# A nanobody against LSm6

The target is U6 snRNA-associated Sm-like protein LSm6.

Target sequence: MSLRKQTPSDFLKQIIGRPVVVKLNSGVDYRGVLACLDGYMNIALEQTEEYVNGQLKNKYGDAFIQGNNVLRLCLKKKTKKPTIF

Starting nanobody, numbered sequentially along the chain: QVQLVESGGGVVQPGRSLRLSCAASGSVDGIVIMGWYRQAPGKQRELVASIEVGSGKTNYADSVKGRFTISRDNSKNTMYLQMNSLKPEDTAVYYCYAVEYRDDDEDEYSLYKYWGQGTQVTVSS

In silico complex, binder last:
Amino acid sequence: MSLRKQTPSDFLKQIIGRPVVVKLNSGVDYRGVLACLDGYMNIALEQTEEYVNGQLKNKYGDAFIQGNNVLRLCLKKKTKKPTIF
Amino acid sequence: QVQLVESGGGVVQPGRSLRLSCAASGSVDGIVIMGWYRQAPGKQRELVASIEVGSGKTNYADSVKGRFTISRDNSKNTMYLQMNSLKPEDTAVYYCYAVEYRDDDEDEYSLYKYWGQGTQVTVSS
């Protein structure tokens, strides 16, 4: 159990530049690097990949996702697990 | 899980004011952003105003700047939209929304977006 917990305001500032998954109300997922997030939950992504049913369907460079279409945004917690080759 | 309930909508004449309220309940401690969208008949929902809970930073659509003010009462988990100098173009269903930060998953942090049921605002002579 982590004894250190991010405050909600601290989280918003720290996630720019991190890889995220944006899940839309439609069921489509976009994976990319978070470039911008505003108070309406509009999202700008870089290096964007579109997934449907767990399958990569398209690649885009920069993408803009309107906040009214967003169900949730996910960010993987950092771990120190070693890479095994 | 966050529930949002709007109130304060109604029918008013141009130039008058209304104050909308949005009461949040449920897992409210994680709310990081609250705000308003509106939707006129036959149009997509459009941005109106937002407020960041921690910082108090506000944003407004250009069409409402100087006329609408968003505010929040932290002790009641209630957000308000003061709408002054109302115009017929402001006629819409107004939806409250909230964004919740969650840190209860072993592998992920998440931002969830929730919507209220909407409250009708009609501005007509």

All structures and binding effects here are model predictions, so experiments might show something different.

## The target's strand and Y40 loop

After the E108M swap in the binder's CDR3, does predicted binding go down? Yes, it goes down. E108 rests against C74 on a target strand, and methionine extends that contact to L75 and K76. Elsewhere, binder I33 loses target L12. Touching more residues need not help, and we keep the starting design.

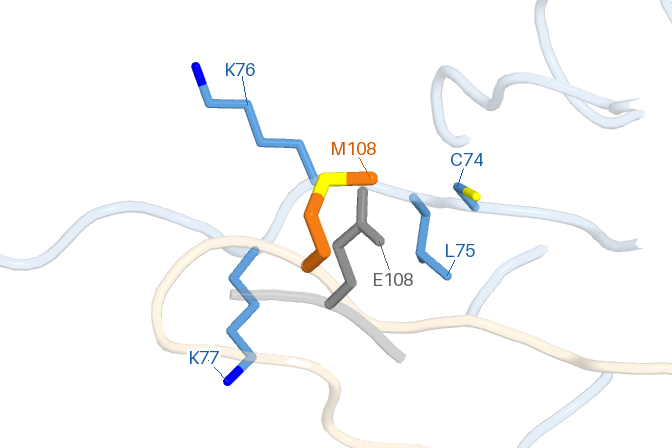
E108M beside target C74, L75, K76 and K77, with the old side chain gray, the new one orange and target residues blue. Dashes in these pictures mark polar contacts in a single prediction; the description keeps to bonds found in a majority of the models.

Is the variant with G30L in CDR1 and N59Y in CDR2 a worse predicted binder than the best design so far? Yes, it is worse. Neither residue at position 30 stays in touch with the target. Tyrosine at 59 lies against target G39 and Y40, but the hydrogen bond from that position's backbone to Y40 disappears. So does the bond from binder K113 to Y40's backbone. Either swap could be responsible.

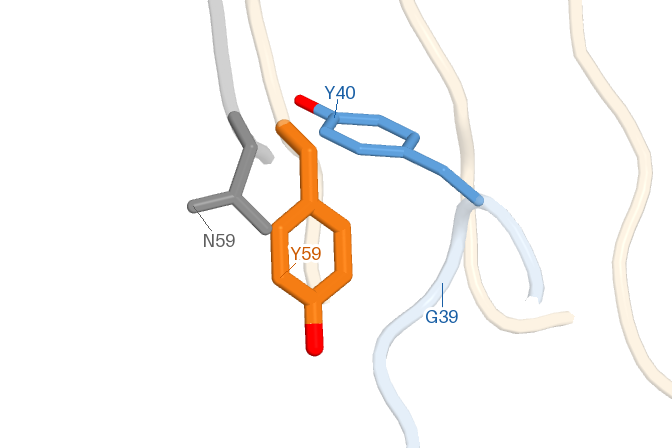
N59Y beside target G39 and Y40.

Good or bad for predicted binding: S50Q in CDR2? Very bad, and the complex can no longer be modelled reliably. The small serine sits against target G39 and Y40. Glutamine may be hard to fit in this design, though there is no trustworthy structure to confirm it.

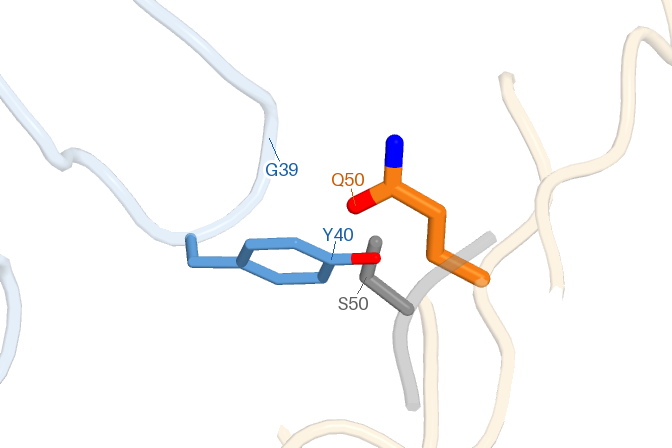
S50Q near target G39 and Y40.

Does K113F in CDR3 lower predicted binding? Yes, sharply, leaving the binder's placement uncertain. Lysine lies against target M41 and hydrogen-bonds to the backbones of Y40 and G67, while its own backbone pairs with L71. Phenylalanine has no polar tip, which may be part of the problem.

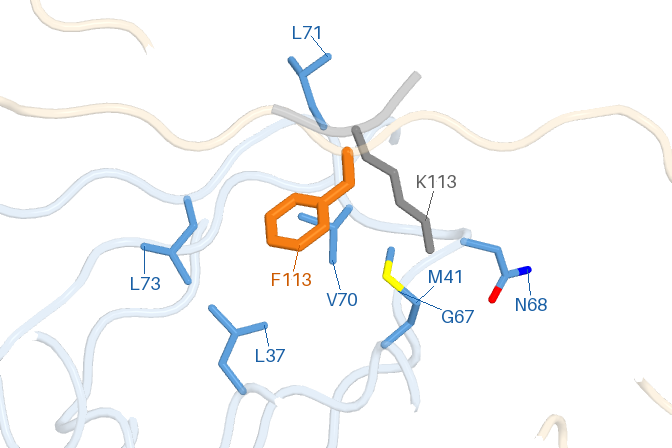
K113F near target M41, G67 and L71.

## Along CDR3

Is the Y101S and D105H variant expected to bind worse than the best design so far? Yes, it is. Serine still touches F11 on the target's helix, and histidine keeps the backbone hydrogen bond to target K77. However, binder K113 loses its bonds to target Y40 and L71. Those losses, or the missing aromatic ring, may outweigh new contacts with target P8 and K77.

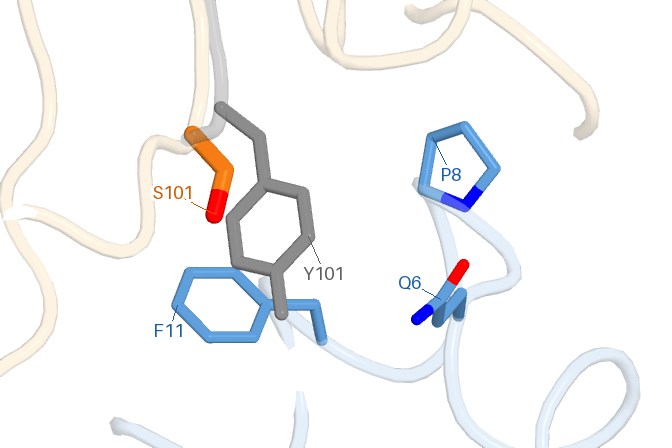
Y101S beside target Q6, P8 and F11.

Good or bad for modelled binding: D103V with S110R? Very bad, with no dependable bound structure. D103 forms a salt bridge with target K77, which valine cannot make. S110 only grazes target L73 and C74, and arginine adds bulk and positive charge near a lysine-rich stretch. Either change could hurt.

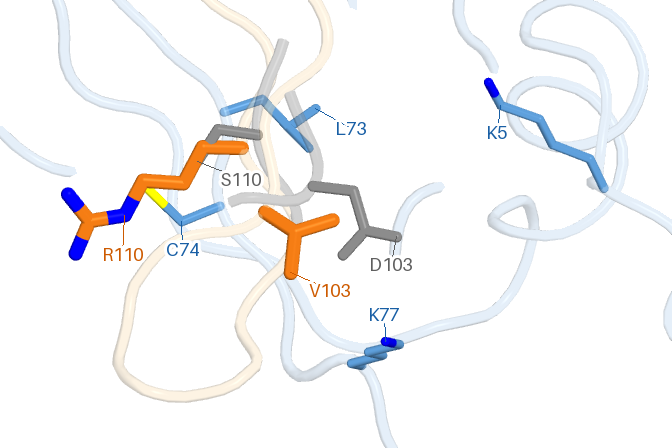
S110R and D103V near target L73, C74 and K77.

After Y112N, does predicted binding fall? No, it rises instead. Tyrosine leans on target R72 and hydrogen-bonds to it, whereas asparagine only brushes L71 and R72. Binder S110 gains contact with target C74, but the contacts do not clearly explain the improvement. We carry Y112N forward.

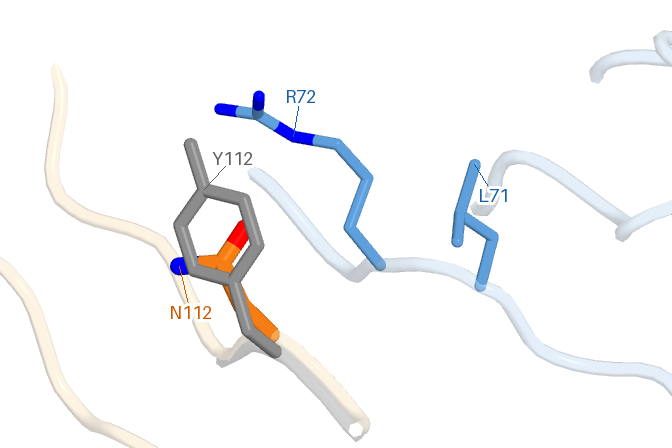
Y112N beside target L71 and R72.

Is the N112F variant predicted to be worse than this new best design? Yes, it is worse. Phenylalanine puts a ring back against target R72, without tyrosine's hydrogen-bonding hydroxyl. Binder S110 loses target C74, and binder Y60 loses a backbone bond to target Y40. This position may prefer a side chain with a polar group, so N112 stays.

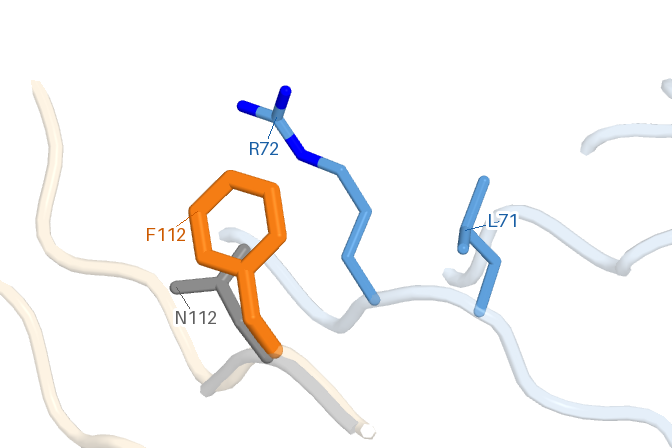
N112F beside target L71 and R72.

## Around the target's G39, Y40 and M41

Good or bad for predicted binding: N59T? Neither. Threonine still touches target Y40, although the backbone hydrogen bonds to it from binder positions 59 and 60 are gone. Those bonds appear dispensable here, but with no gain we keep N59.

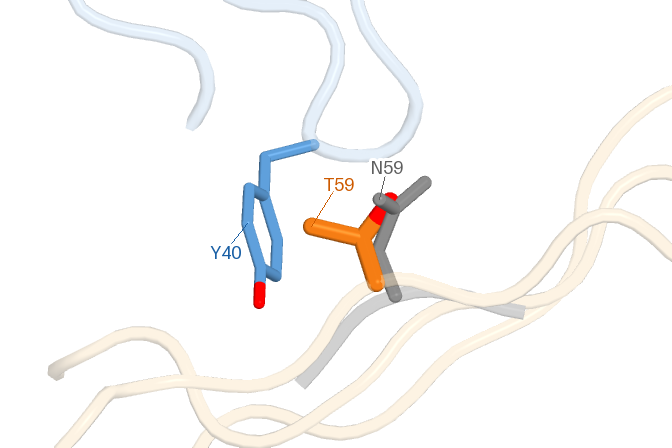
N59T beside target Y40.

Do D105P and K113Y together reduce predicted binding? No, it stays about level. Proline, which lacks a backbone NH, loses the bond to target K77. Tyrosine keeps the backbone pairing with target L71, nestles against M41, G67 and V70, and hydrogen-bonds to M41's backbone. Its hydroxyl may explain the contrast with phenylalanine, though this step includes another swap. Neither is kept.

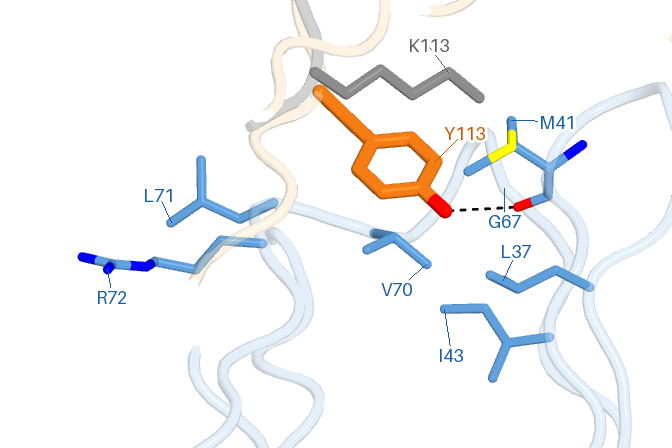
K113Y among target M41, G67, V70 and L71.

Is the variant with I33F in CDR1 and Y109E in CDR3 a worse predicted binder than the best design so far? No, it is better. Phenylalanine keeps isoleucine's contacts with target L12 and G39 and adds D38. Glutamate gives up side-chain contact with target L75 but retains the backbone pairing, and still touches F11 and K77. A larger hydrophobic surface and a negative charge near basic residues could each help. Both swaps go forward.

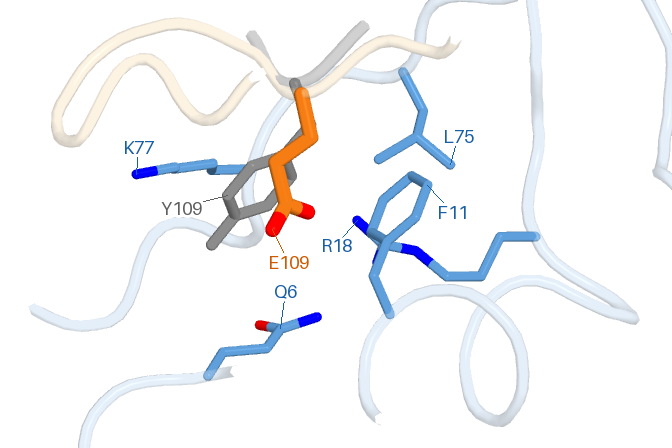
Y109E near target F11, R18, L75 and K77.

Good or bad for computed binding: S50Q with N59Q? Neither, so we keep neither. Q50 now hydrogen-bonds to the backbone of target G39, while Q59 loses asparagine's bonds to Y40 and hardly reaches it. Binder E52 gains contact with target P8 and S9. The earlier cost of S50Q evidently depends on the rest of the design.

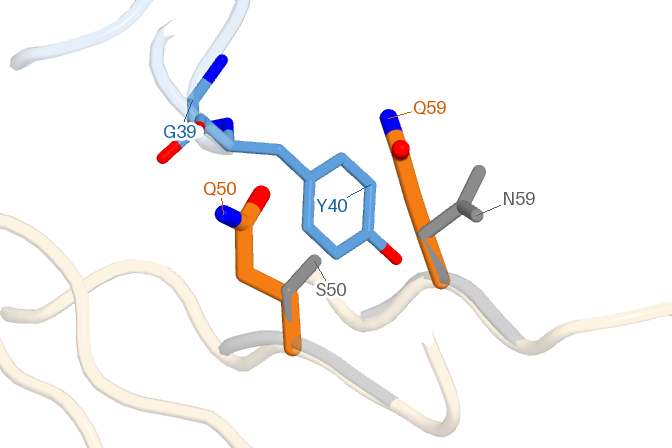
S50Q and N59Q beside target G39 and Y40, with the old binder laid onto the new pose.

## The target's helix and the surrounding contacts

After V32M in CDR1 together with S50Q, does predicted binding drop? No, it holds about level. Valine touches P8 and L12 on the target's helix, and the longer methionine also reaches F11. Q50 again bonds to target G39, but binder framework residue Y37 loses its hold on target Y40. Gains and losses may cancel, and the pair is set aside.

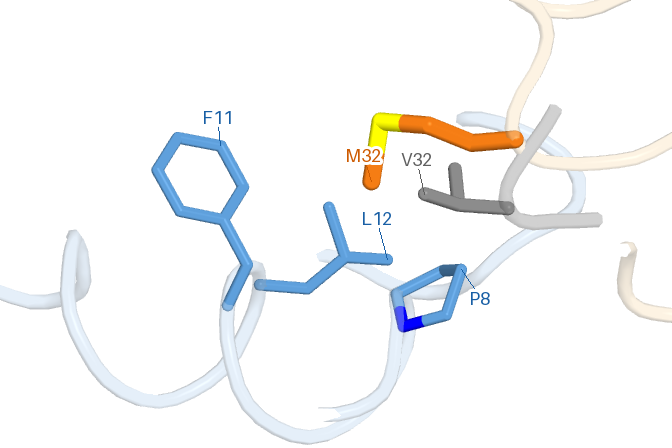
V32M beside target P8, F11 and L12.

Is the D107E variant expected to bind worse than the best design so far? No, it is about equivalent. Both residues pair with target K77 through the backbone, so lengthening the side chain while keeping its charge plausibly matters little. D107 stays.

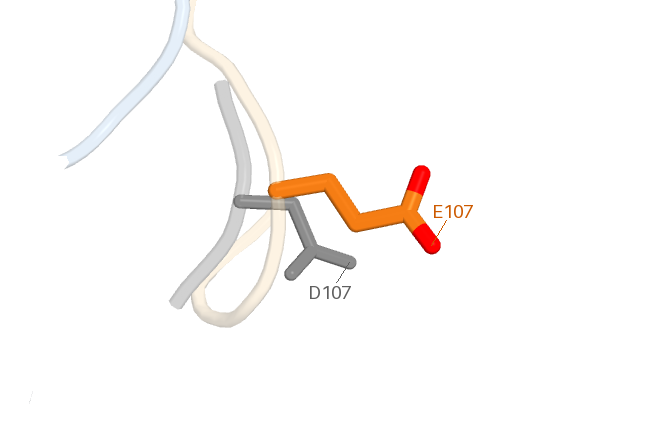
D107E, with no target residue close enough to be drawn.

Good or bad for predicted binding: N59T with Y97W in CDR3? Neither good nor bad. Threonine keeps a hydrogen bond to target Y40. Tryptophan lies against target G39 and Y40 but loses tyrosine's bond to the G39 backbone. The broader ring may compensate, yet the best design so far stands.

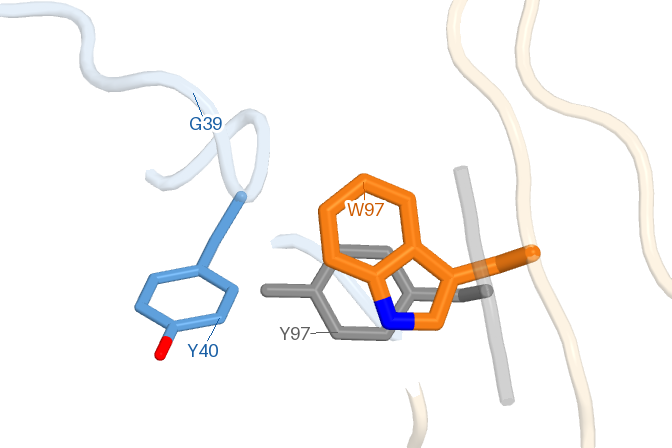
Y97W beside target G39 and Y40.

Do V32M and N112Y together weaken predicted binding? No, they strengthen it. Methionine trades target L12 for F11 while keeping P8. Tyrosine restores the close contact and hydrogen bond with target R72, and binder F33 and E52 gain contacts on the helix. Since removing this tyrosine helps in an earlier step, its value may depend on the surrounding design. We carry both swaps forward without crediting either alone.

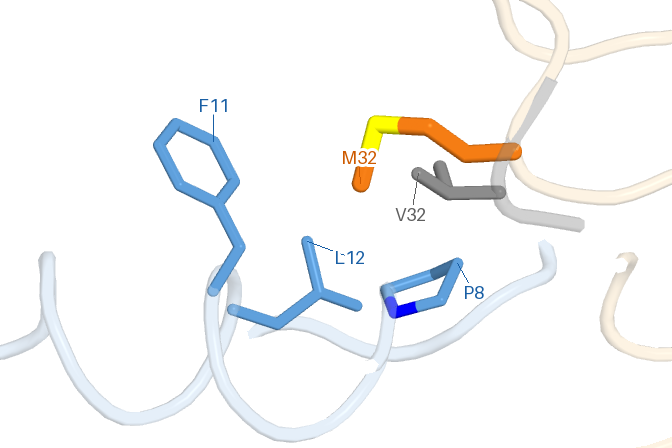
V32M against target P8, F11 and L12.

Is the Y101F and K113A variant predicted to be worse than the best design so far? Yes, it is worse. Phenylalanine still meets target F11. Alanine keeps the backbone pairing with target L71 but loses lysine's contact with M41 and its bonds to Y40 and G67. That loss is the likelier cause, though the swaps are not tested separately.

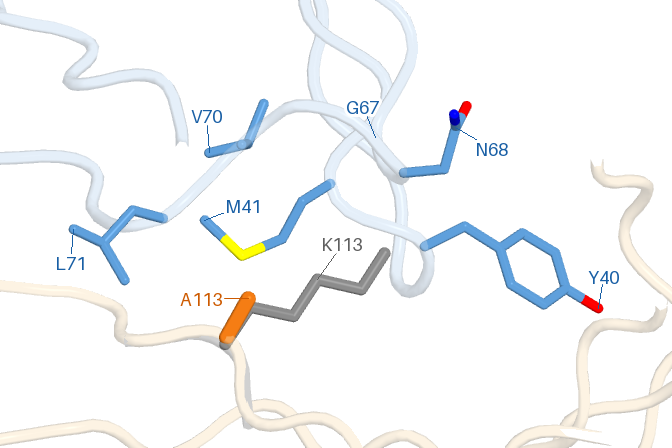
K113A near target Y40, M41, G67 and L71.

Good or bad for modelled binding: E52L in CDR2 with D103Y? Very bad. Glutamate touches target P8 and hydrogen-bonds to both the side chain and backbone of S9, whereas leucine merely touches S9. Tyrosine at 103 loses the salt bridge to target K77 and finds no lasting partner. Both swaps remove polar anchors, so their effects cannot be separated.

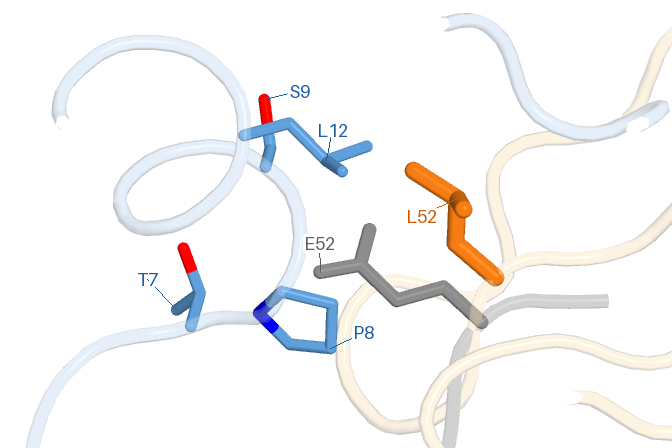
E52L beside target T7, P8, S9 and L12.

## The whole interface

The best design overall carries V32M, I33F and Y109E, with position 112 back to tyrosine. Its predicted binding is far better than the starting design's, and its interface is modelled with confidence.

Its sequence: QVQLVESGGGVVQPGRSLRLSCAASGSVDGIMFMGWYRQAPGKQRELVASIEVGSGKTNYADSVKGRFTISRDNSKNTMYLQMNSLKPEDTAVYYCYAVEYRDDDEDEESLYKYWGQGTQVTVSS

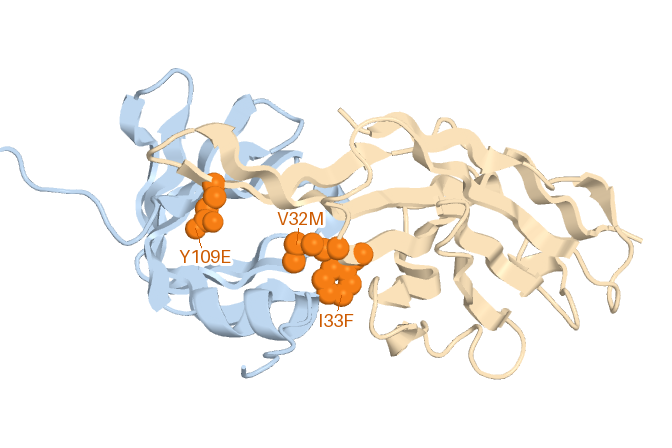
The final complex, with the target pale blue, the binder pale orange and side chains that differ from the start as orange spheres.

Against the target's helix, the predictions favor sizeable hydrophobic residues, with binder M32, F33 and Y101 covering P8, F11 and L12, and a polar E52 bonding to S9. Around target G39 and Y40, they favor the tyrosines at binder positions 37 and 97, with small to medium polar residues at 50 and 59.

Along the target's strand, they favor backbone pairing from binder positions 109, 111 and 113 to L75, L73 and L71. Position 113 appears to need a long side chain with a polar tip, lysine or tyrosine. At 112, tyrosine and asparagine each do well in some setting. Acidic residues suit the nearby positive charges: binder D103, D107 and E109 form salt bridges with target K77, K80 and R18, respectively.

The predictions argue against phenylalanine at 112 or 113 and methionine at 108. Designs that replace D103, or that swap out E52 or shorten K113, also fare poorly, though always alongside another swap. Glutamine at 50 is tolerated only in some settings, and extra contact alone is no sign of better predicted binding.